Scientist: The target is S-adenosylmethionine decarboxylase proenzyme from Phascolarctobacterium, with this sequence: MKSIGTQIAIDMYNCSDILLDDVIGIEHMLSSAAARFGMEPSGVYVNDEDGIDEYSVFAHCKQGHITMHVYPDMGFATIDIFTCFKEADPDGLARFMRKYFNPDKSKITYLERGDFGNESDMKPRRKSHTKIIRKAKTLGKKLSKLMMRPKSI

The starting minibinder is: GDDAVEEARRRAEESDDPLAALLDFAIAASESPDAEPYLNEIRERLIKIGYSADDPDVSAQAFQVLAVVNRLDKERRESGGGFGLGDSQ

The two are predicted to dock like this:
């Protein structure tokens, strides 16, 4: 029943163009906010290409990350917060970022990751090296049949 | 003038409401012929407030004011980049 991690997705509508256009300010804001809410960020990167209005931001964090896709001409931005770090406060970060961007309307979706099934489902499938020869022979037969079959149009 | 900018600067150092005072300082600086050093000082102070404020609402507000300052600077450069061709008769 316990999840491995928490994911929060936020869609923000009718944001101020002043705030969405301030790429450098967003870098400082995101670095500060991620640290404040326990994400332990190690870097913030902007993908901002000439002649393209939209841009994206990626923050590396301890056992997690934060991404944004920003569409200044639409007054629209997305935020994705993901963390497996137990000391992080992703809910606090989400509230802070919504306050900063001050959208007229937002949609928030919460996902818990790895909360389905039981503890035995969290184990690797056992491999047998003696079976790999059989699997390889089966694949070889399938490939030979495919190469000899007439193609359907 | 320069006196107005320096007075706004002093108020921002002394104010109990530094974000509002820094915004006033930025407005005054944007009208100064030598705006760049003042605007850089203002940005540095806003970033410091954003990182260090105990209240997260104050932190968010500091970064919002920073965005306004950056827009003021952008509009200043775009309108001030053309010489005023005012009549010098």
């Amino acid at each position: 029943m316990k999840s491995i991690g928490t994911q929060i997705a936020i869609d923000m509508y009718n944001c101020s163009d002043i705030l969405l256009d301030d790429v450098i300010g967003i870098e400082h804001m995101l670095s500060s906010a991620a640290a404040r809410f326990g994400m332990e960020p190690s870097g913030v990167y902007v993908n901002d290409e000439d002649g393209i209005d939209e841009y994206s931001v990626f923050a590396h964090c301890k056992q997690g990350h934060i991404t944004m896709h920003v569409y200044p001409d639409m007054g629209f931005a997305t935020i994705d917060i993901f963390t497996c770090f137990k000391e992080a406060d992703p809910d606090g970060l989400a509230r802070f970022m919504r306050k900063y961007f001050n959208p007229d309307k937002s949609k928030i979706t919460y996902l818990e990751r790895g909360d389905f099934g039981n503890e035995s489902d969290m184990k690797p499938r056992r491999k047998s090296h003696t079976k790999i020869i059989r699997k390889a022979k089966t694949l070889g037969k399938k490939l030979s049949k495919l190469m000899m079959r007439p193609k359907s149009i | 003038g320069d006196d107005a900018v320096e007075e706004a600067r002093r108020r921002a150092e002394e104010s109990d409401d530094p974000l509002a005072a820094l915004l006033d300082f930025a407005i005054a600086a944007s009208e100064s012929p030598d705006a760049e050093p003042y605007l850089n000082e203002i940005r540095e102070r806003l970033i410091k407030i954003g990182y260090s404020a105990d209240d997260p609402d104050v932190s968010a507000q500091a970064f919002q004011v920073l965005a306004v300052v950056n827009r003021l600077d952008k509009e200043r450069r775009e309108s001030g980049g053309g010489f005023g061709l005012g009549d010098s008769q």

Colleague: All structures and effects discussed here come from a prediction model, and real binding may differ.

Scientist: What happens in the first trial, A67S in the binder's fourth helix?

Colleague: Computed binding goes down sharply. The alanine rests against the target's I18, L19 and D22. Serine forms hydrogen bonds to the target's D22 and Y100 but loses I18. A hydroxyl probably costs more to bury in this partly hydrophobic spot than those bonds repay. The starting design remains the parent sequence.

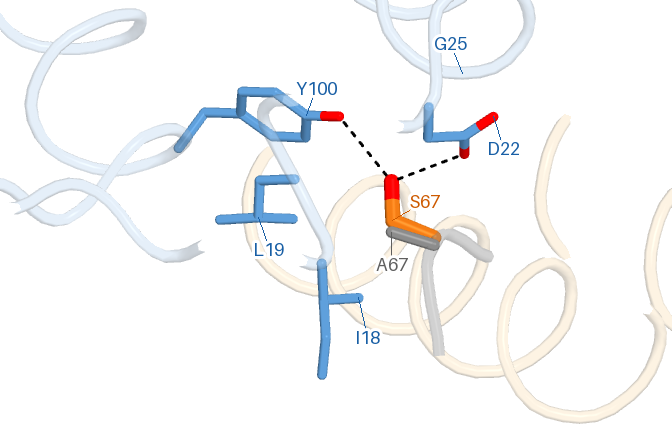
A67S beside the target's I18, L19, D22 and Y100, with the old side chain gray, the new one orange and target residues blue. Here and below, any dashes link polar atoms that lie close in one sampled model; the discussion ignores those that don't recur across predictions.

Scientist: And F63I, in the same helix?

Colleague: That is expected to be a much weaker binder. The phenylalanine lies among the target's H28, M29, S32 and Y100. With isoleucine, the model cannot place the binder reliably, so there are no new contacts to compare. My inference is that a shorter, branched side chain cannot stand in for the broad ring.

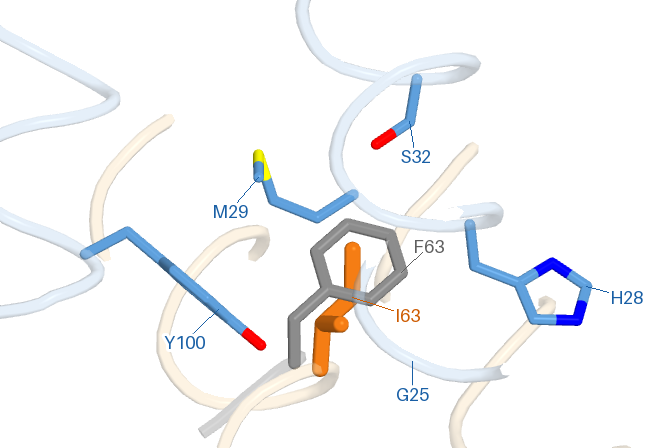
F63I with the target's H28, M29, S32 and Y100.

Scientist: What does D57E do, near the start of that helix?

Colleague: It lowers computed binding. Both aspartate and glutamate lie against the target's K99 and form a salt bridge with it, and the binder's P56 even gains contact with the target's R36. The contacts don't explain the decline, though a longer, more flexible side chain may be costlier to hold still. D57 stays.

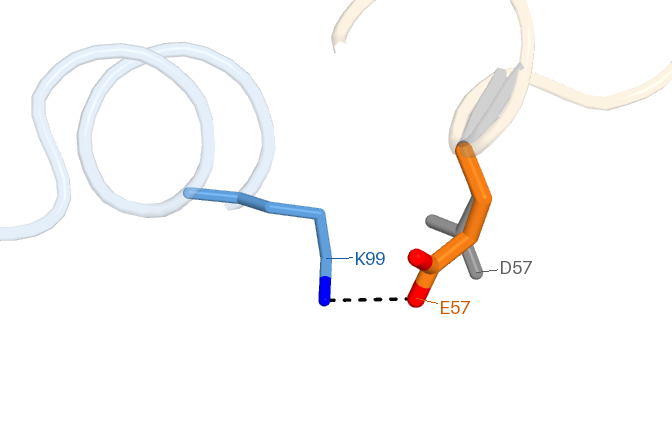
D57E next to the target's K99.

Scientist: How about A60I, one turn further along?

Colleague: This one is expected to be a stronger binder. Alanine reaches only the target's F96, whereas isoleucine also reaches K99 and Y100. It probably fills spare room between the aromatic rings and the hydrocarbon part of the lysine. Nearby, the target's R36 trades a backbone hydrogen bond with the binder's G50 for one with D54, and gains contact with P56. The binder's D57 no longer nestles against K99 but keeps its salt bridge. A60I joins the parent sequence.

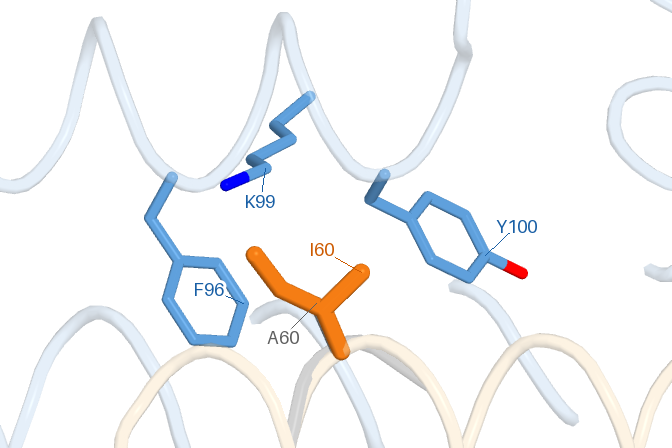
A60I among the target's F96, K99 and Y100.

Scientist: With I60 in place, what does A67S give?

Colleague: Computed binding drops relative to the new parent sequence. As before, serine gives up the target's I18 and hydrogen bonds to D22 and Y100. The same direction in both backgrounds suggests that extra hydrogen bonds need not help where a nonpolar group already fits. A67 stays.

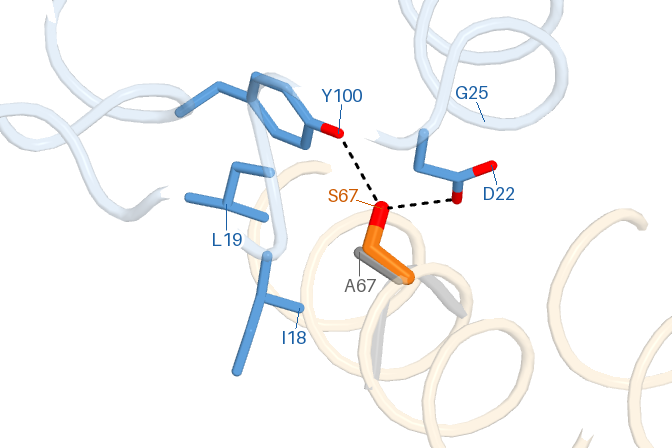
A67S near the target's I18, L19, D22 and Y100.

Scientist: What about P56E, at the beginning of the fourth helix?

Colleague: Computed binding is essentially unchanged. Proline touches the target's R36 and F96. Glutamate keeps both, adds F37 and forms a salt bridge with the target's R95. That gain may be offset by the cost of stripping water from the charges, or by losing proline's rigidity. The parent sequence keeps P56.

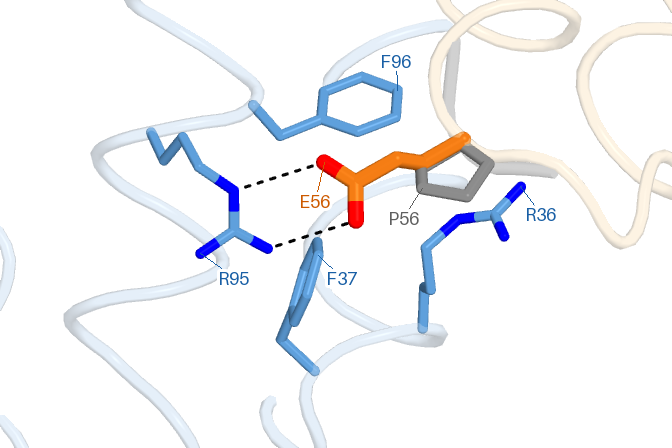
P56E with the target's R36, F37, R95 and F96.

Scientist: How does A67E fare?

Colleague: The result is expected to be a far weaker binder. Glutamate retains alanine's contacts with the target's I18, L19 and D22, reaches G25, and hydrogen bonds to Y100 and the backbone of I26. But it also brings a negative charge close to D22. Repulsion probably compounds the penalty for burying a polar group, which serine already suggested. The replacement is dropped.

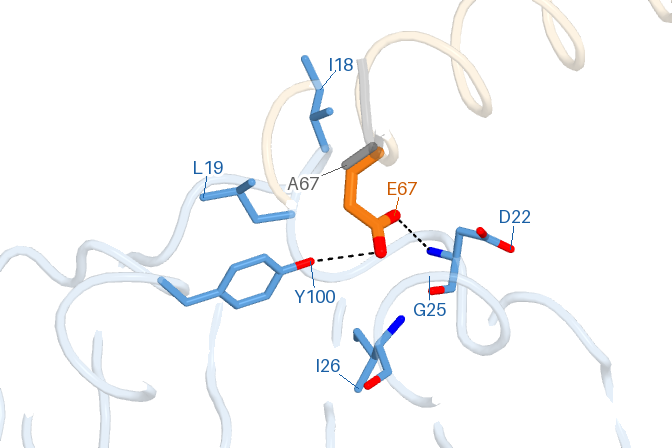
A67E surrounded by the target's I18, L19, D22, G25, I26 and Y100.

Scientist: What comes of R71M, further along the helix?

Colleague: Computed binding goes down. Arginine forms salt bridges with the target's D17 and D21 while leaning on I18. Methionine preserves only the I18 contact. This acidic patch appears to want a positive charge as well as a long side chain, so R71 is retained.

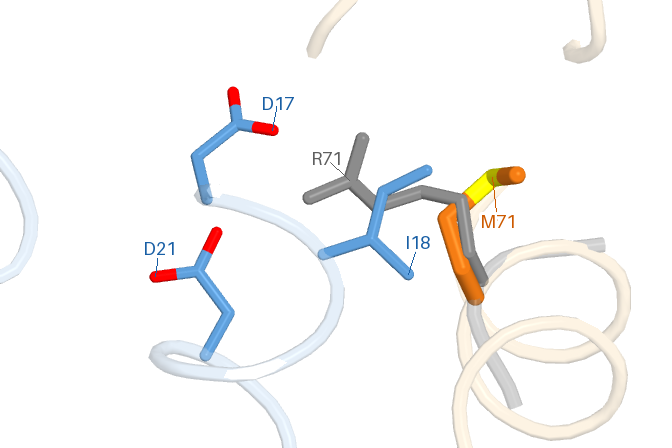
R71M facing the target's D17, I18 and D21.

Scientist: And I47N, in the binder's third helix?

Colleague: A weaker binder is expected. Isoleucine sits against the target's H28, while asparagine only grazes it. A histidine ring offers a surface for nonpolar packing, and the polar amide probably covers it less well. I47 stays.

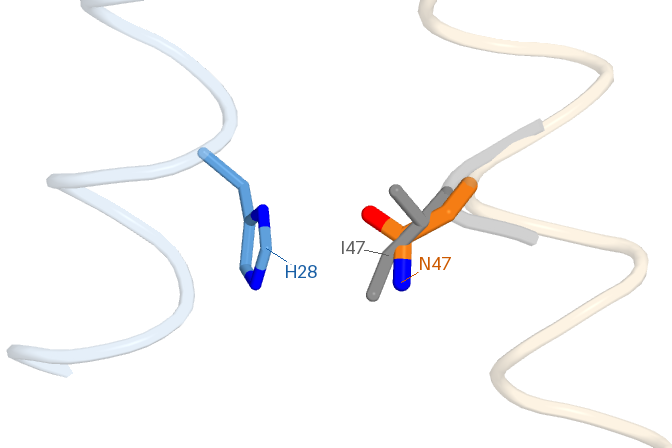
I47N alongside the target's H28.

Scientist: What does the trial with F63M show?

Colleague: There is a large fall in computed binding. Methionine keeps phenylalanine's contacts with the target's H28, M29 and Y100 but misses S32. Other contacts shift too. The binder's G50 moves its backbone hydrogen bond from S32 to the target's R36, and Y51 picks up the target's S31. The binder's D54 loses its bond to R36, and R71 loses its salt bridge with the target's D17. Together with the isoleucine result, this suggests that hydrophobicity alone is not enough, and that the ring's shape helps seat the whole binder. F63 stays.

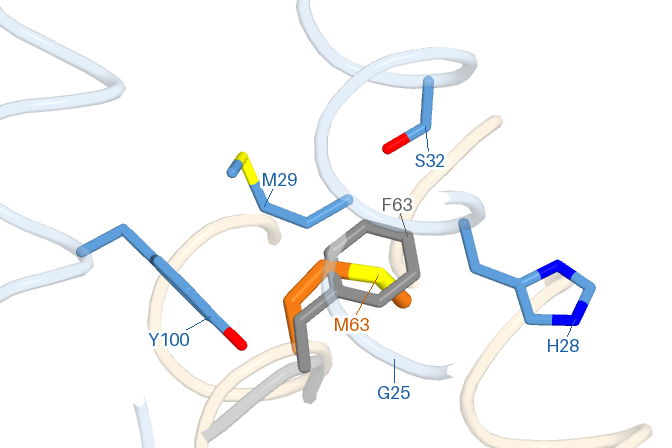
F63M with the target's H28, M29, S32 and Y100.

Scientist: What is the effect of L66Y, about a turn on from F63?

Colleague: Computed binding goes up. Leucine only skims the target's D22 and G25, whereas tyrosine lies against both and extends to I24. The binder's Y51 also settles more closely against the target's H28. Glycine has no side chain, so G25 probably leaves an open surface that a flat ring can cover. L66Y is carried into the parent sequence alongside A60I.

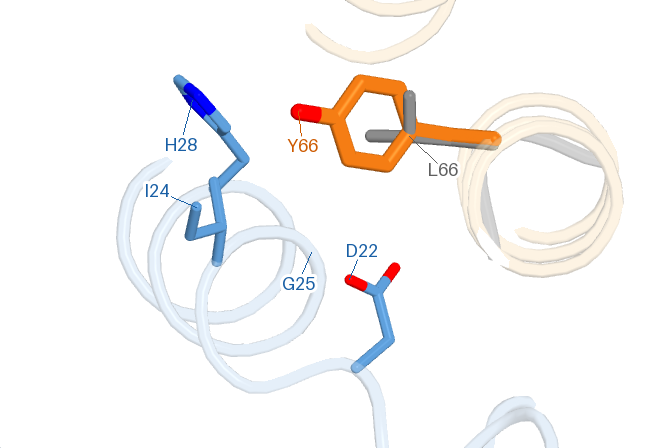
L66Y near the target's D22, I24, G25 and H28.

Scientist: How does N70R compare, another turn along?

Colleague: It is expected to be a weaker binder than the parent sequence. Asparagine sits against D22, in a loop of the target, and hydrogen bonds to it. Arginine makes a salt bridge with D22 instead, and its packing moves to the target's I24. The contacts give no clear cause, but a compact hydrogen bond may suit this site better than a charge on a long, mobile chain. N70 is kept.

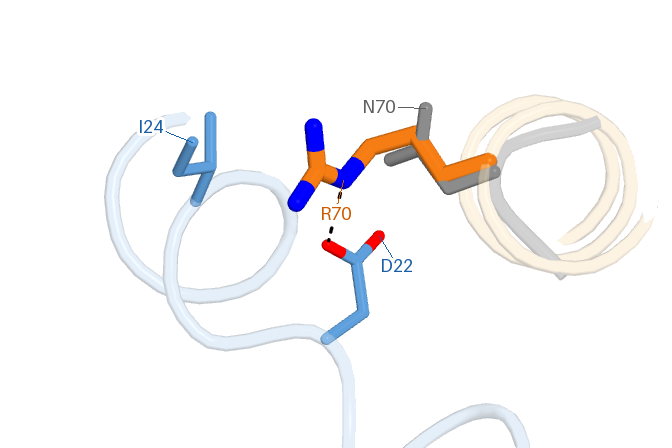
N70R with the target's D22 and I24.

Scientist: What about V68D, in the same helix?

Colleague: Computed binding holds about level. Valine and aspartate each just brush the target's I18. The position seems peripheral enough to tolerate even a switch from nonpolar to charged. The parent sequence keeps V68.

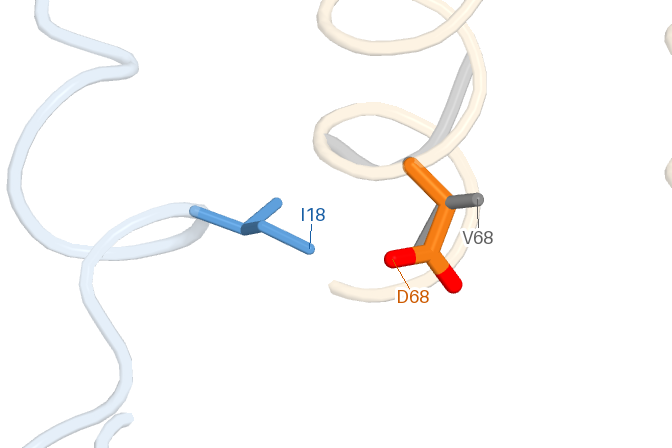
V68D near the target's I18.

Scientist: And D57Q?

Colleague: Computed binding declines. Aspartate's salt bridge with the target's K99 disappears, and neutral glutamine hardly meets the lysine. Losing the charge plausibly matters, but glutamate kept it and also did worse. Both replacements are longer, so aspartate's short reach may count too. D57 remains.

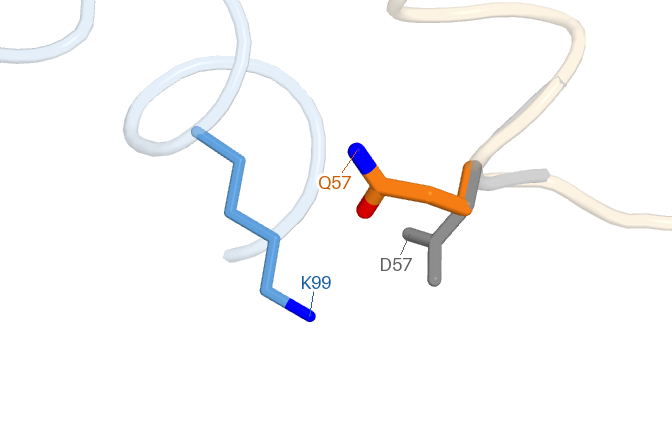
D57Q beside the target's K99.

Scientist: What happens with D55R, in the loop before the fourth helix?

Colleague: It is expected to be a much weaker binder. Either residue makes only glancing contact with the target's R36, so the contacts don't account for it. Reversing the charge might repel R36 from a distance, or unsettle the binder loop whose backbone hydrogen bonds to it. D55 stays.

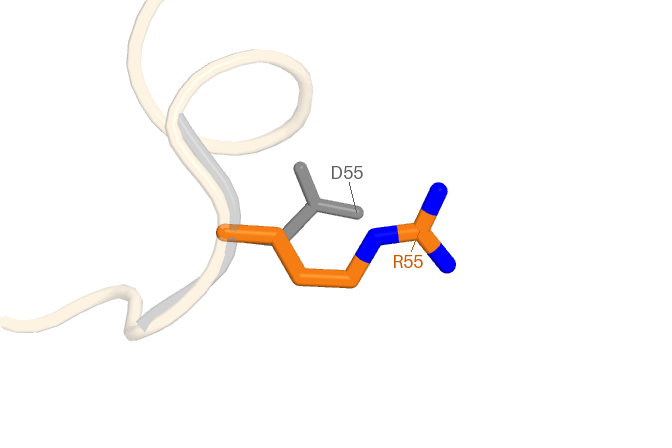
Close-up of D55R, with no target residue near enough to be drawn.

Scientist: Which design is best overall?

Colleague: The one with A60I/L66Y. It is expected to be a stronger binder than the starting design, and its interface is predicted with confidence. Its sequence is: GDDAVEEARRRAEESDDPLAALLDFAIAASESPDAEPYLNEIRERLIKIGYSADDPDVSIQAFQVYAVVNRLDKERRESGGGFGLGDSQ

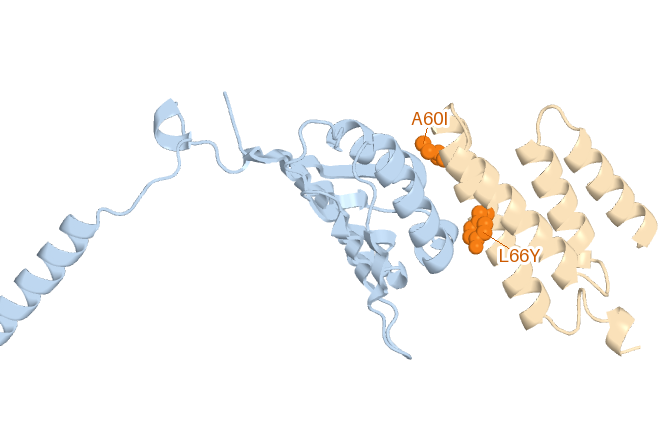
The whole final complex, with the target pale blue, the binder pale orange and the side chains that differ from the start as orange spheres.

Scientist: So what does this target want from a binder?

Colleague: The predictions favor a helical face built around F63, whose ring sits among the target's H28, M29, S32 and Y100. On either side, they favor a larger hydrophobic residue at binder position 60, against the target's F96, K99 and Y100, and tyrosine at 66, over D22, I24 and G25. Position 67 does best small and nonpolar, and 47 with a hydrophobic side chain against the target's H28.

Around that core, they favor the binder's D57 opposite the target's K99, N70 opposite D22, and R71 opposite D17 and D21. The binder's Y51 and Q64 also hydrogen bond to the target's H28 and the backbone of Y100, respectively, though neither is varied here. Binder positions 56 and 68 each tolerate the acidic replacement tried.

The predictions argue against giving up the ring at 63, putting polar groups at 47 or 67, lengthening 57 or 70, removing the charge at 71, or placing arginine at 55. Here, the computed gains come from covering more of the target with hydrophobic and aromatic side chains, while new side-chain hydrogen bonds and salt bridges bring none.